# Binder design against ribosomal protein L7ae

The target is 50S ribosomal protein L7ae from the Patescibacteria group.

Target sequence: MGGAKSKMASIYETIEKARKSGKIEKGINEVTKAIERGTAKLVVYAKDTSPPEIIQHIPILCKEKKIQCEEADSKEKLGIAAGIKVPCSSIVVIEVGEAKISETKKTE

Starting binder: NYFESLSDEDLIQAAEERLYEYLYSKGATKEKGEEILNEIVSEFRKQGMDKEADEAEALFYRLAREQGL

Predicted complex (target, then binder):
């Protein structure tokens, strides 16, 4: 409970850990394919993507496929977490590695 | 010129973002989009990334078709 005070920081840390120890894919096209194929473990899209029509299908598809989907506040920060020097509107975790994705677990 | 040291991965993602941002913008035209695409393809081919250049072309025309251009 007390260790996850900033959800936003946790999202970026999760992506970085999955990049380093697991597998991620980057970009709207790759993310959409992973959702449709069922290989996505976690999907993140950037709220500040403009125009927003670029990413609006992502949470809808994730809900339909029951894939955990999180909204990040910055495409610049998402790019940094993904290990690139350019902004990134969406990423997908394919293999979690050492990252810990937030599943429906009971905290006790 | 430090721009010439972009990794292949950075270039790939920058290209995709630029195509999406342009083609979903109001007032996008196929002609201006093709100018942007040609810059991207030229850079990929200059770097020896011919597969990525072909993929960028395919992505462009698919998105343009979806946007009615």
């Amino acid at each position: 409970m007390g260790g996850a005070k900033s959800k936003m920081a946790s999202i970026y840390e999760t992506i970085e850990k999955a990049r380093k120890s697991g597998k991620i894919e980057k970009g709207i096209n790759e993310v959409t394919k992973a959702i449709e194929r069922g290989t996505a473990k976690l999907v993140v899209y950037a709220k500040d993507t403009s125009p927003p029509e670029i990413i609006q299908h992502i949470p809808i598809l994730c809900k339909e496929k029951k894939i955990q989907c999180e909204e990040a506040d910055s495409k610049e920060k998402l790019g940094i977490a993904a290990g690139i020097k350019v902004p990134c509107s969406s990423i997908v975790v394919i293999e979690v590695g050492e990252a810990k994705i937030s599943e429906t677990k009971k905290t006790e | 010129n430090y721009f010439e040291s972009l990794s292949d991965e950075d270039l790939i993602q920058a290209a995709e973002e630029r195509l999406y941002e342009y083609l979903y913008s109001k007032g996008a035209t196929k002609e201006k989009g093709e100018e942007i695409l040609n810059e991207i393809v030229s850079e990929f081919r200059k770097q020896g990334m011919d597969k990525e250049a072909d993929e960028a072309e395919a992505l462009f025309y698919r998105l343009a078709r979806e946007q009615g251009l």

Nothing here is measured: every structure and outcome is a prediction.

## The ends of the helix 1 contact face

The first variant combines D10Q, E16D and L59R. Binder Asp10 touches target Ile84 and Lys85, hydrogen-bonding to the latter's backbone. Glu16 lies against target Gly27 and bonds to the backbone of Ile28 and Asn29, while Leu59, in helix 3, grazes target Asn29. Predicted affinity trails that of the parent, the best design so far. No reliable pose emerges, and no single swap can be blamed.

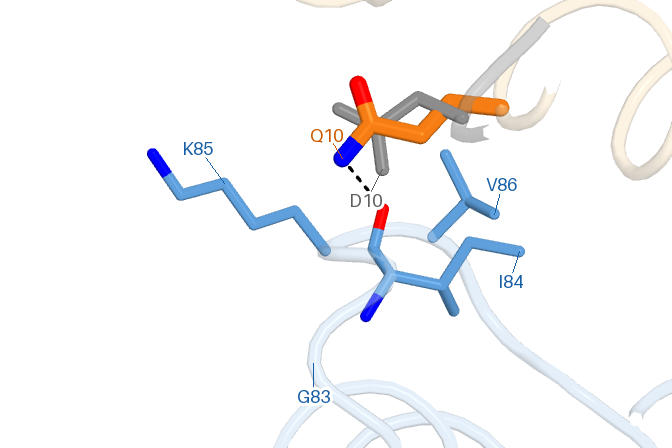
D10Q beside target Ile84, Lys85 and Val86, with the old side chain gray, the new one orange and target residues blue. Only one of the repeated predictions is pictured each time, with dashes for its possible hydrogen bonds; the text counts only contacts that most of the models share.

Y24I replaces a helix 1 tyrosine that rests on target Pro51, Glu53 and Ile54. The predicted interface is far worse, with no dependable placement. A short, branched side chain probably cannot cover this patch as a ring does.

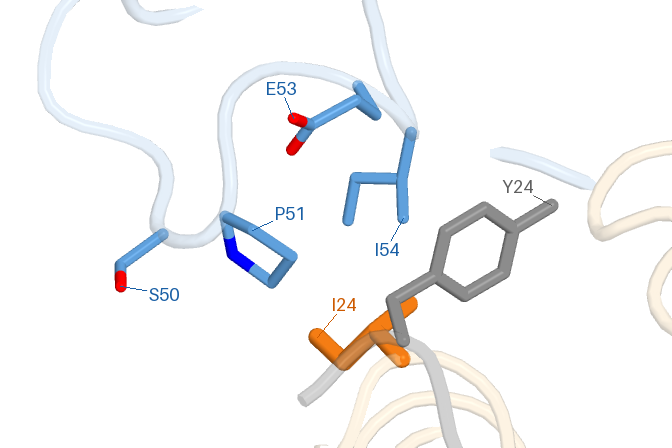
Y24I near target Pro51, Glu53 and Ile54.

Y24F changes the same tyrosine, alongside F60Y at a helix 3 position without lasting target contact. The pair has little effect on predicted binding, and the parent stays. Phe24 keeps target Glu53 and Ile54 but not Pro51, suggesting that the ring matters more than the hydroxyl.

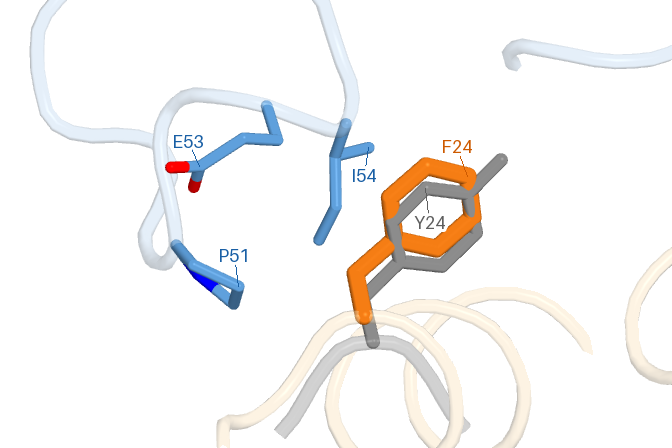
Y24F near target Pro51, Glu53 and Ile54.

D10Q with Y24I alters the contacts at both target Lys85 and the Ile54 patch. Binding is expected to get much weaker. The pose is uncertain, and since Y24I alone does the same, little is learned about Gln10.

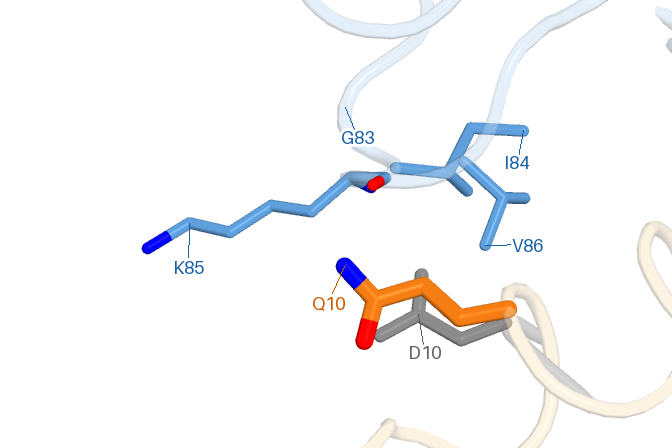
D10Q beside target Ile84, Lys85 and Val86.

Y24L replaces the ring again, paired with E55K at a helix 3 glutamate that has no stable target contact. With both applied, predicted binding drops sharply and no clear pose forms. Losing the ring is a plausible cause, though the charge reversal may contribute.

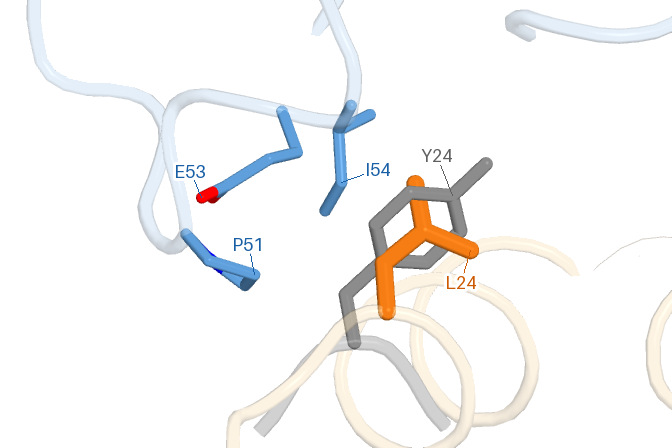
Y24L near target Pro51, Glu53 and Ile54.

## The binder's N-terminus and the target's Lys85 loop

S7E changes a loop serine that makes no persistent target contact. Predicted affinity exceeds the parent's, and the swap is carried forward. Glu7 makes no persistent contact either, so the contacts leave the gain unexplained.

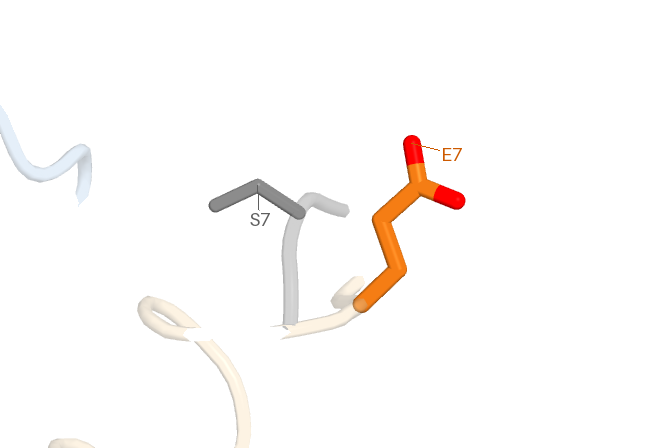
S7E, with no target residue near enough to draw.

D10S, Q13V and E16D come together in helix 1. Asp10 touches target Lys85 and bonds to its backbone. Gln13 lies on target Lys26 and Ile84, bonding to the Lys26 backbone, and Glu16 meets target Gly27 and the Asn29 backbone. The modelled interface is better, and all three are kept.

Ser10 preserves its backbone bond. Val13 gives up a hydrogen bond but adds target Val86 and Cys88 to its packing, while Asp16 nestles against target Gly27 and Ile28 and bonds to the backbone of both Ile28 and Asn29. Elsewhere, binder Glu9 leaves target Ile84, Tyr24 leaves target Pro51, and Glu55 approaches the like-charged target Glu30. Valine's fit among nonpolar side chains and aspartate's closer backbone grip may both help, but neither is isolated.

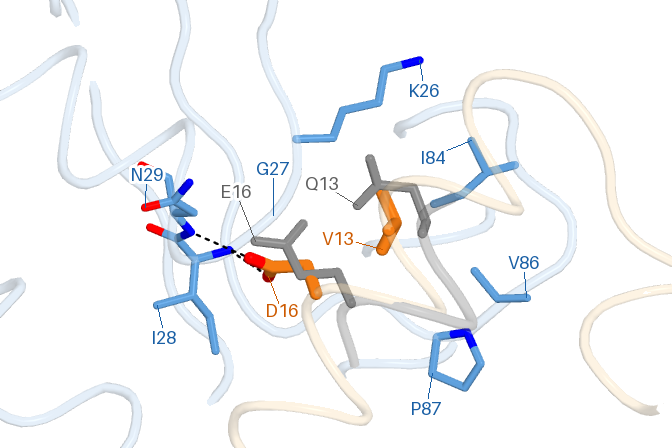
Q13V and E16D among target Lys26, Gly27, Ile28, Asn29, Ile84 and Val86.

Y2E replaces a loop tyrosine that brushes target Val86, and Q47R a helix 2 glutamine with no regular target contact. The pair improves predicted binding and joins the parent. Neither new residue holds a contact, but binder Glu55 gains a salt bridge to target Lys33, so the benefit may be indirect.

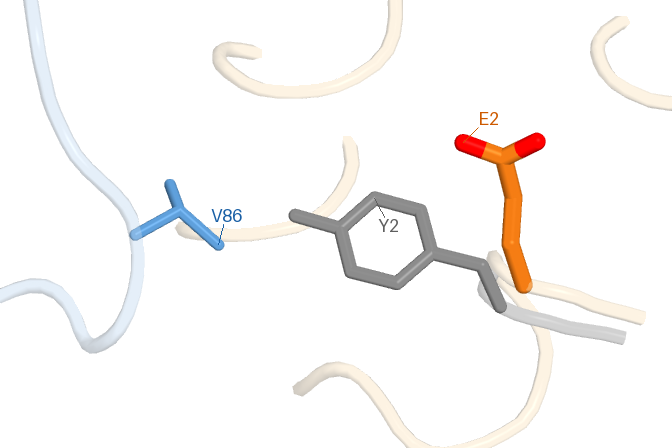
Y2E near target Val86.

S10D comes with R45K and D50F. Ser10 bonds to the target Lys85 backbone and touches Val86, while binder Arg45 and Asp50 have no steady partner on the target. Binding is expected to be about as strong, and the parent stands. Asp10 keeps both contacts and adds packing on Lys85. Binder Glu9 regains target Ile84 as Leu6 loses target Val86. Either small polar residue seems to serve at position 10.

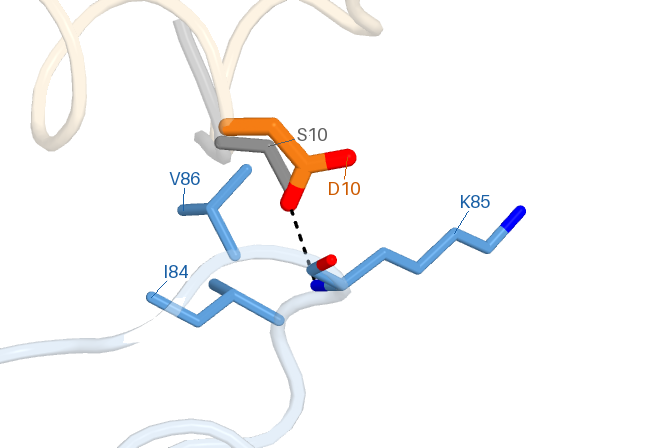
S10D beside target Ile84, Lys85 and Val86.

## Helix 1 along the target surface

E7V changes a glutamate that now skims target Lys85, and Y24W the tyrosine on target Glu53 and Ile54. With these swaps, predicted binding goes down. Trp24 retains both partners, Val7 has none, and the bridge from binder Glu55 to target Lys33 disappears. The bulkier ring or the loss of Glu7 could be responsible.

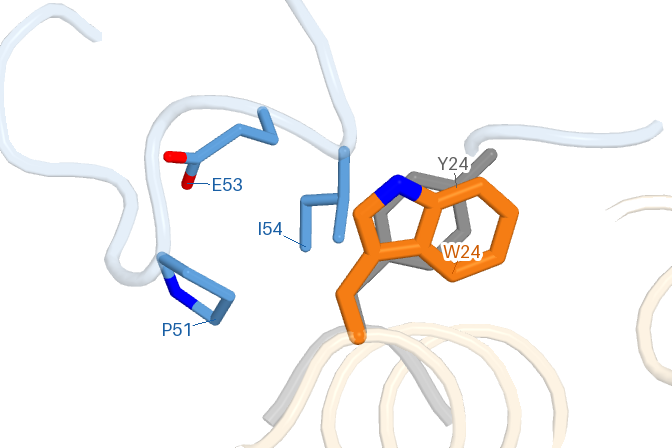
Y24W near target Pro51, Glu53 and Ile54.

Y20F alters a ring lying on target Ile28, Asn29 and Ile54, and E21H a glutamate salt-bridged to target Lys75. Predicted affinity roughly equals the parent's, and neither is adopted. Phe20 keeps all three contacts, while His21 trades the bridge for packing on target Pro51. The hydroxyl and this bridge both appear replaceable, at least together.

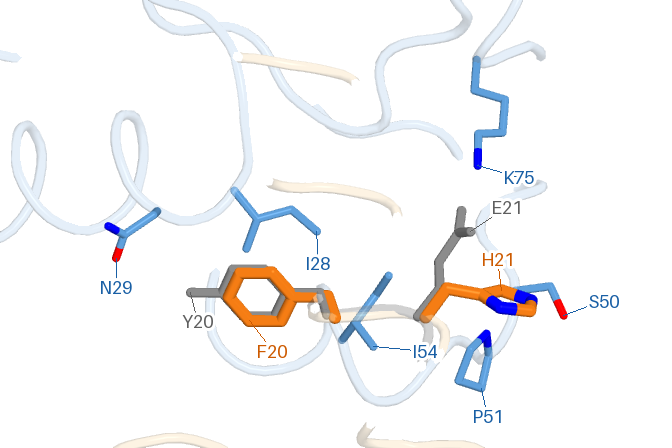
Y20F and E21H near target Ile28, Asn29, Pro51, Ile54 and Lys75.

E9D shortens the acid that pairs with target Lys26. The modelled interface is about as good, so Glu9 stays. Asp9 keeps the salt bridge, and binder Glu21 picks up target Pro51. Either side-chain length apparently reaches the lysine.

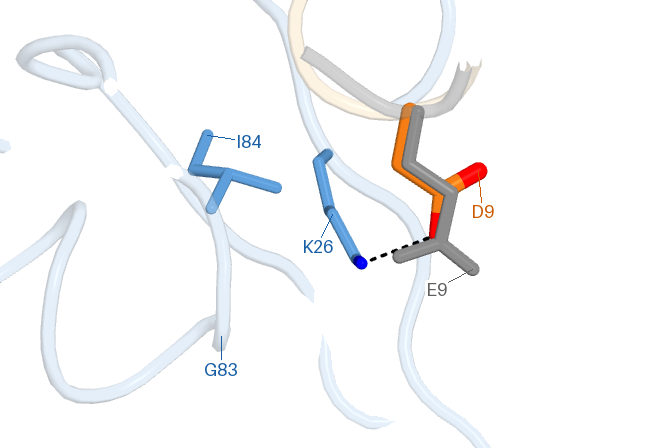
E9D near target Lys26 and Ile84.

E9Q, D16L and Y20D change the partner of target Lys26, the acid on the target Ile28 and Asn29 backbone, and the ring over target Ile28 and Ile54. Together they greatly weaken predicted binding, leaving no trustworthy pose. Glutamine lacks the charge, leucine's side chain cannot accept hydrogen bonds, and aspartate suits a nonpolar patch poorly; any of these could matter.

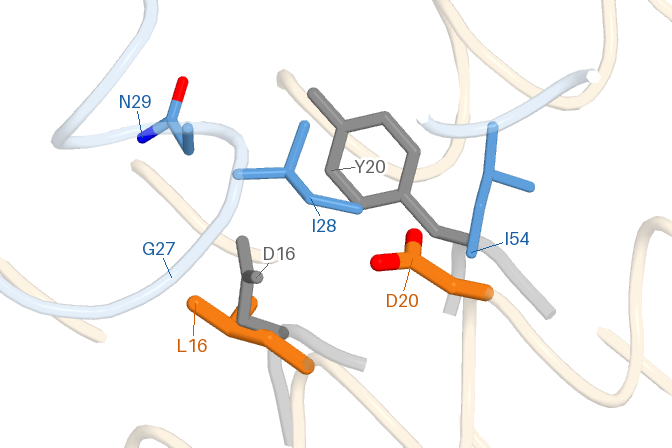
D16L and Y20D near target Gly27, Ile28, Asn29 and Ile54.

E17P replaces a glutamate that lies against target Cys88 and Ser89, bonding to the serine's backbone and side chain. The expected effect is much weaker binding. No convincing pose remains, probably because proline both removes those bonds and distorts helix 1.

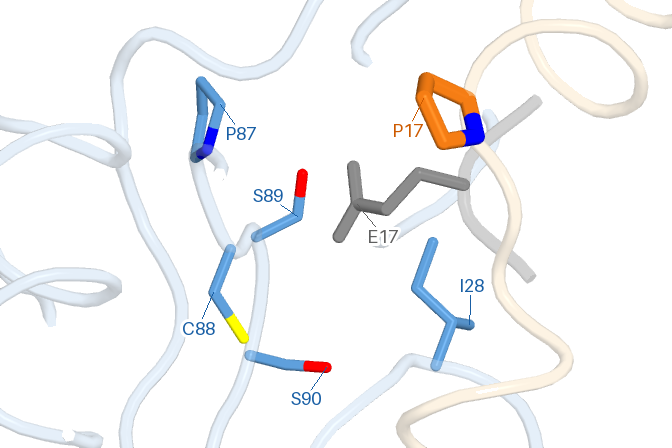
E17P laid onto the parent's pose, near target Pro87, Cys88 and Ser89.

## Around target Asn29

E55H changes the helix 3 glutamate that bridges to target Lys33 and sits near Glu30. With this swap, predicted binding falls steeply. His55 touches and hydrogen-bonds to target Asn29, and binder Glu9 regains target Ile84. However, binder Asp16 loses its packing on target Gly27 and Ile28 and its bond to the Ile28 backbone. The new contacts apparently cannot repay the lost bridge and the disturbance to Asp16.

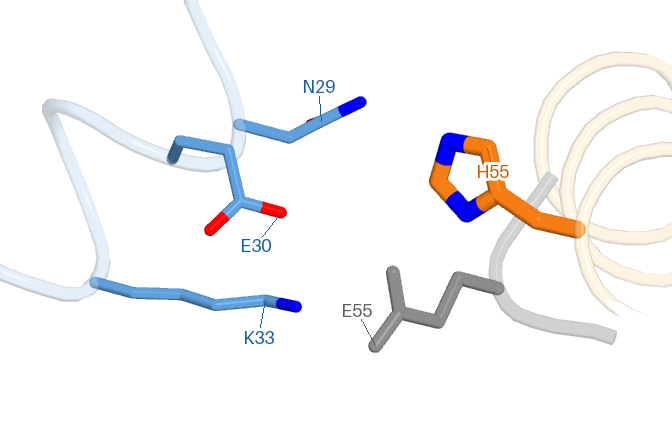
E55H near target Asn29, Glu30 and Lys33.

Y20A removes the ring covering target Ile28, Asn29 and Ile54. Predicted affinity falls far below the parent's. Ala20 reaches only Ile54. Although binder Tyr24 recovers target Pro51, Asp16 loses target Gly27 and the Ile28 backbone bond, and Glu21 loses target Lys75. The ring likely seats its neighbours as well as covering nonpolar surface.

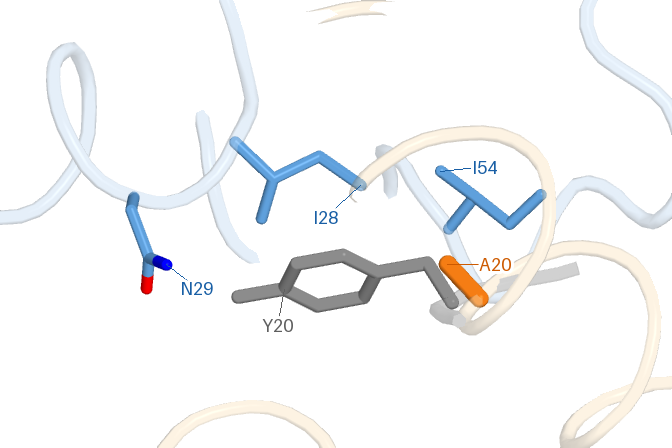
Y20A near target Ile28, Asn29 and Ile54.

## What the target asks of a binder

The best design carries Y2E, S7E, D10S, Q13V, E16D and Q47R. It has a confidently modelled interface and is predicted to bind far better than the starting binder.

Final binder: NEFESLEDESLIVAADERLYEYLYSKGATKEKGEEILNEIVSEFRKRGMDKEADEAEALFYRLAREQGL

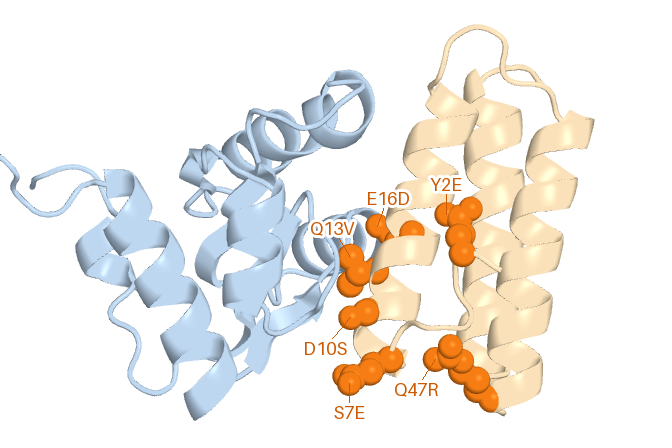
The final complex, with the target pale blue, the binder pale orange and side chains that differ from the start as orange spheres.

The predictions favor an unbroken helix 1 with aromatic rings at binder positions 20 and 24, flanking target Ile54; tyrosine or phenylalanine serves at either. They favor acids at 16 and 17 to hydrogen-bond with the target backbone at Ile28, Asn29 and Ser89, and a small polar residue at 10 for the target Lys85 backbone. Valine at 13 fits against target Ile84, Val86 and Cys88, though its benefit is seen only alongside other swaps.

Around this core, the models favor either acid at binder position 9 for target Lys26 and glutamate at 55 for target Lys33, while the bridge from 21 to target Lys75 looks negotiable. Glu7 helps without an evident contact to explain it. The clearest things to avoid, each predicted to be very costly on its own, are isoleucine at 24, alanine at 20, proline at 17 and histidine at 55.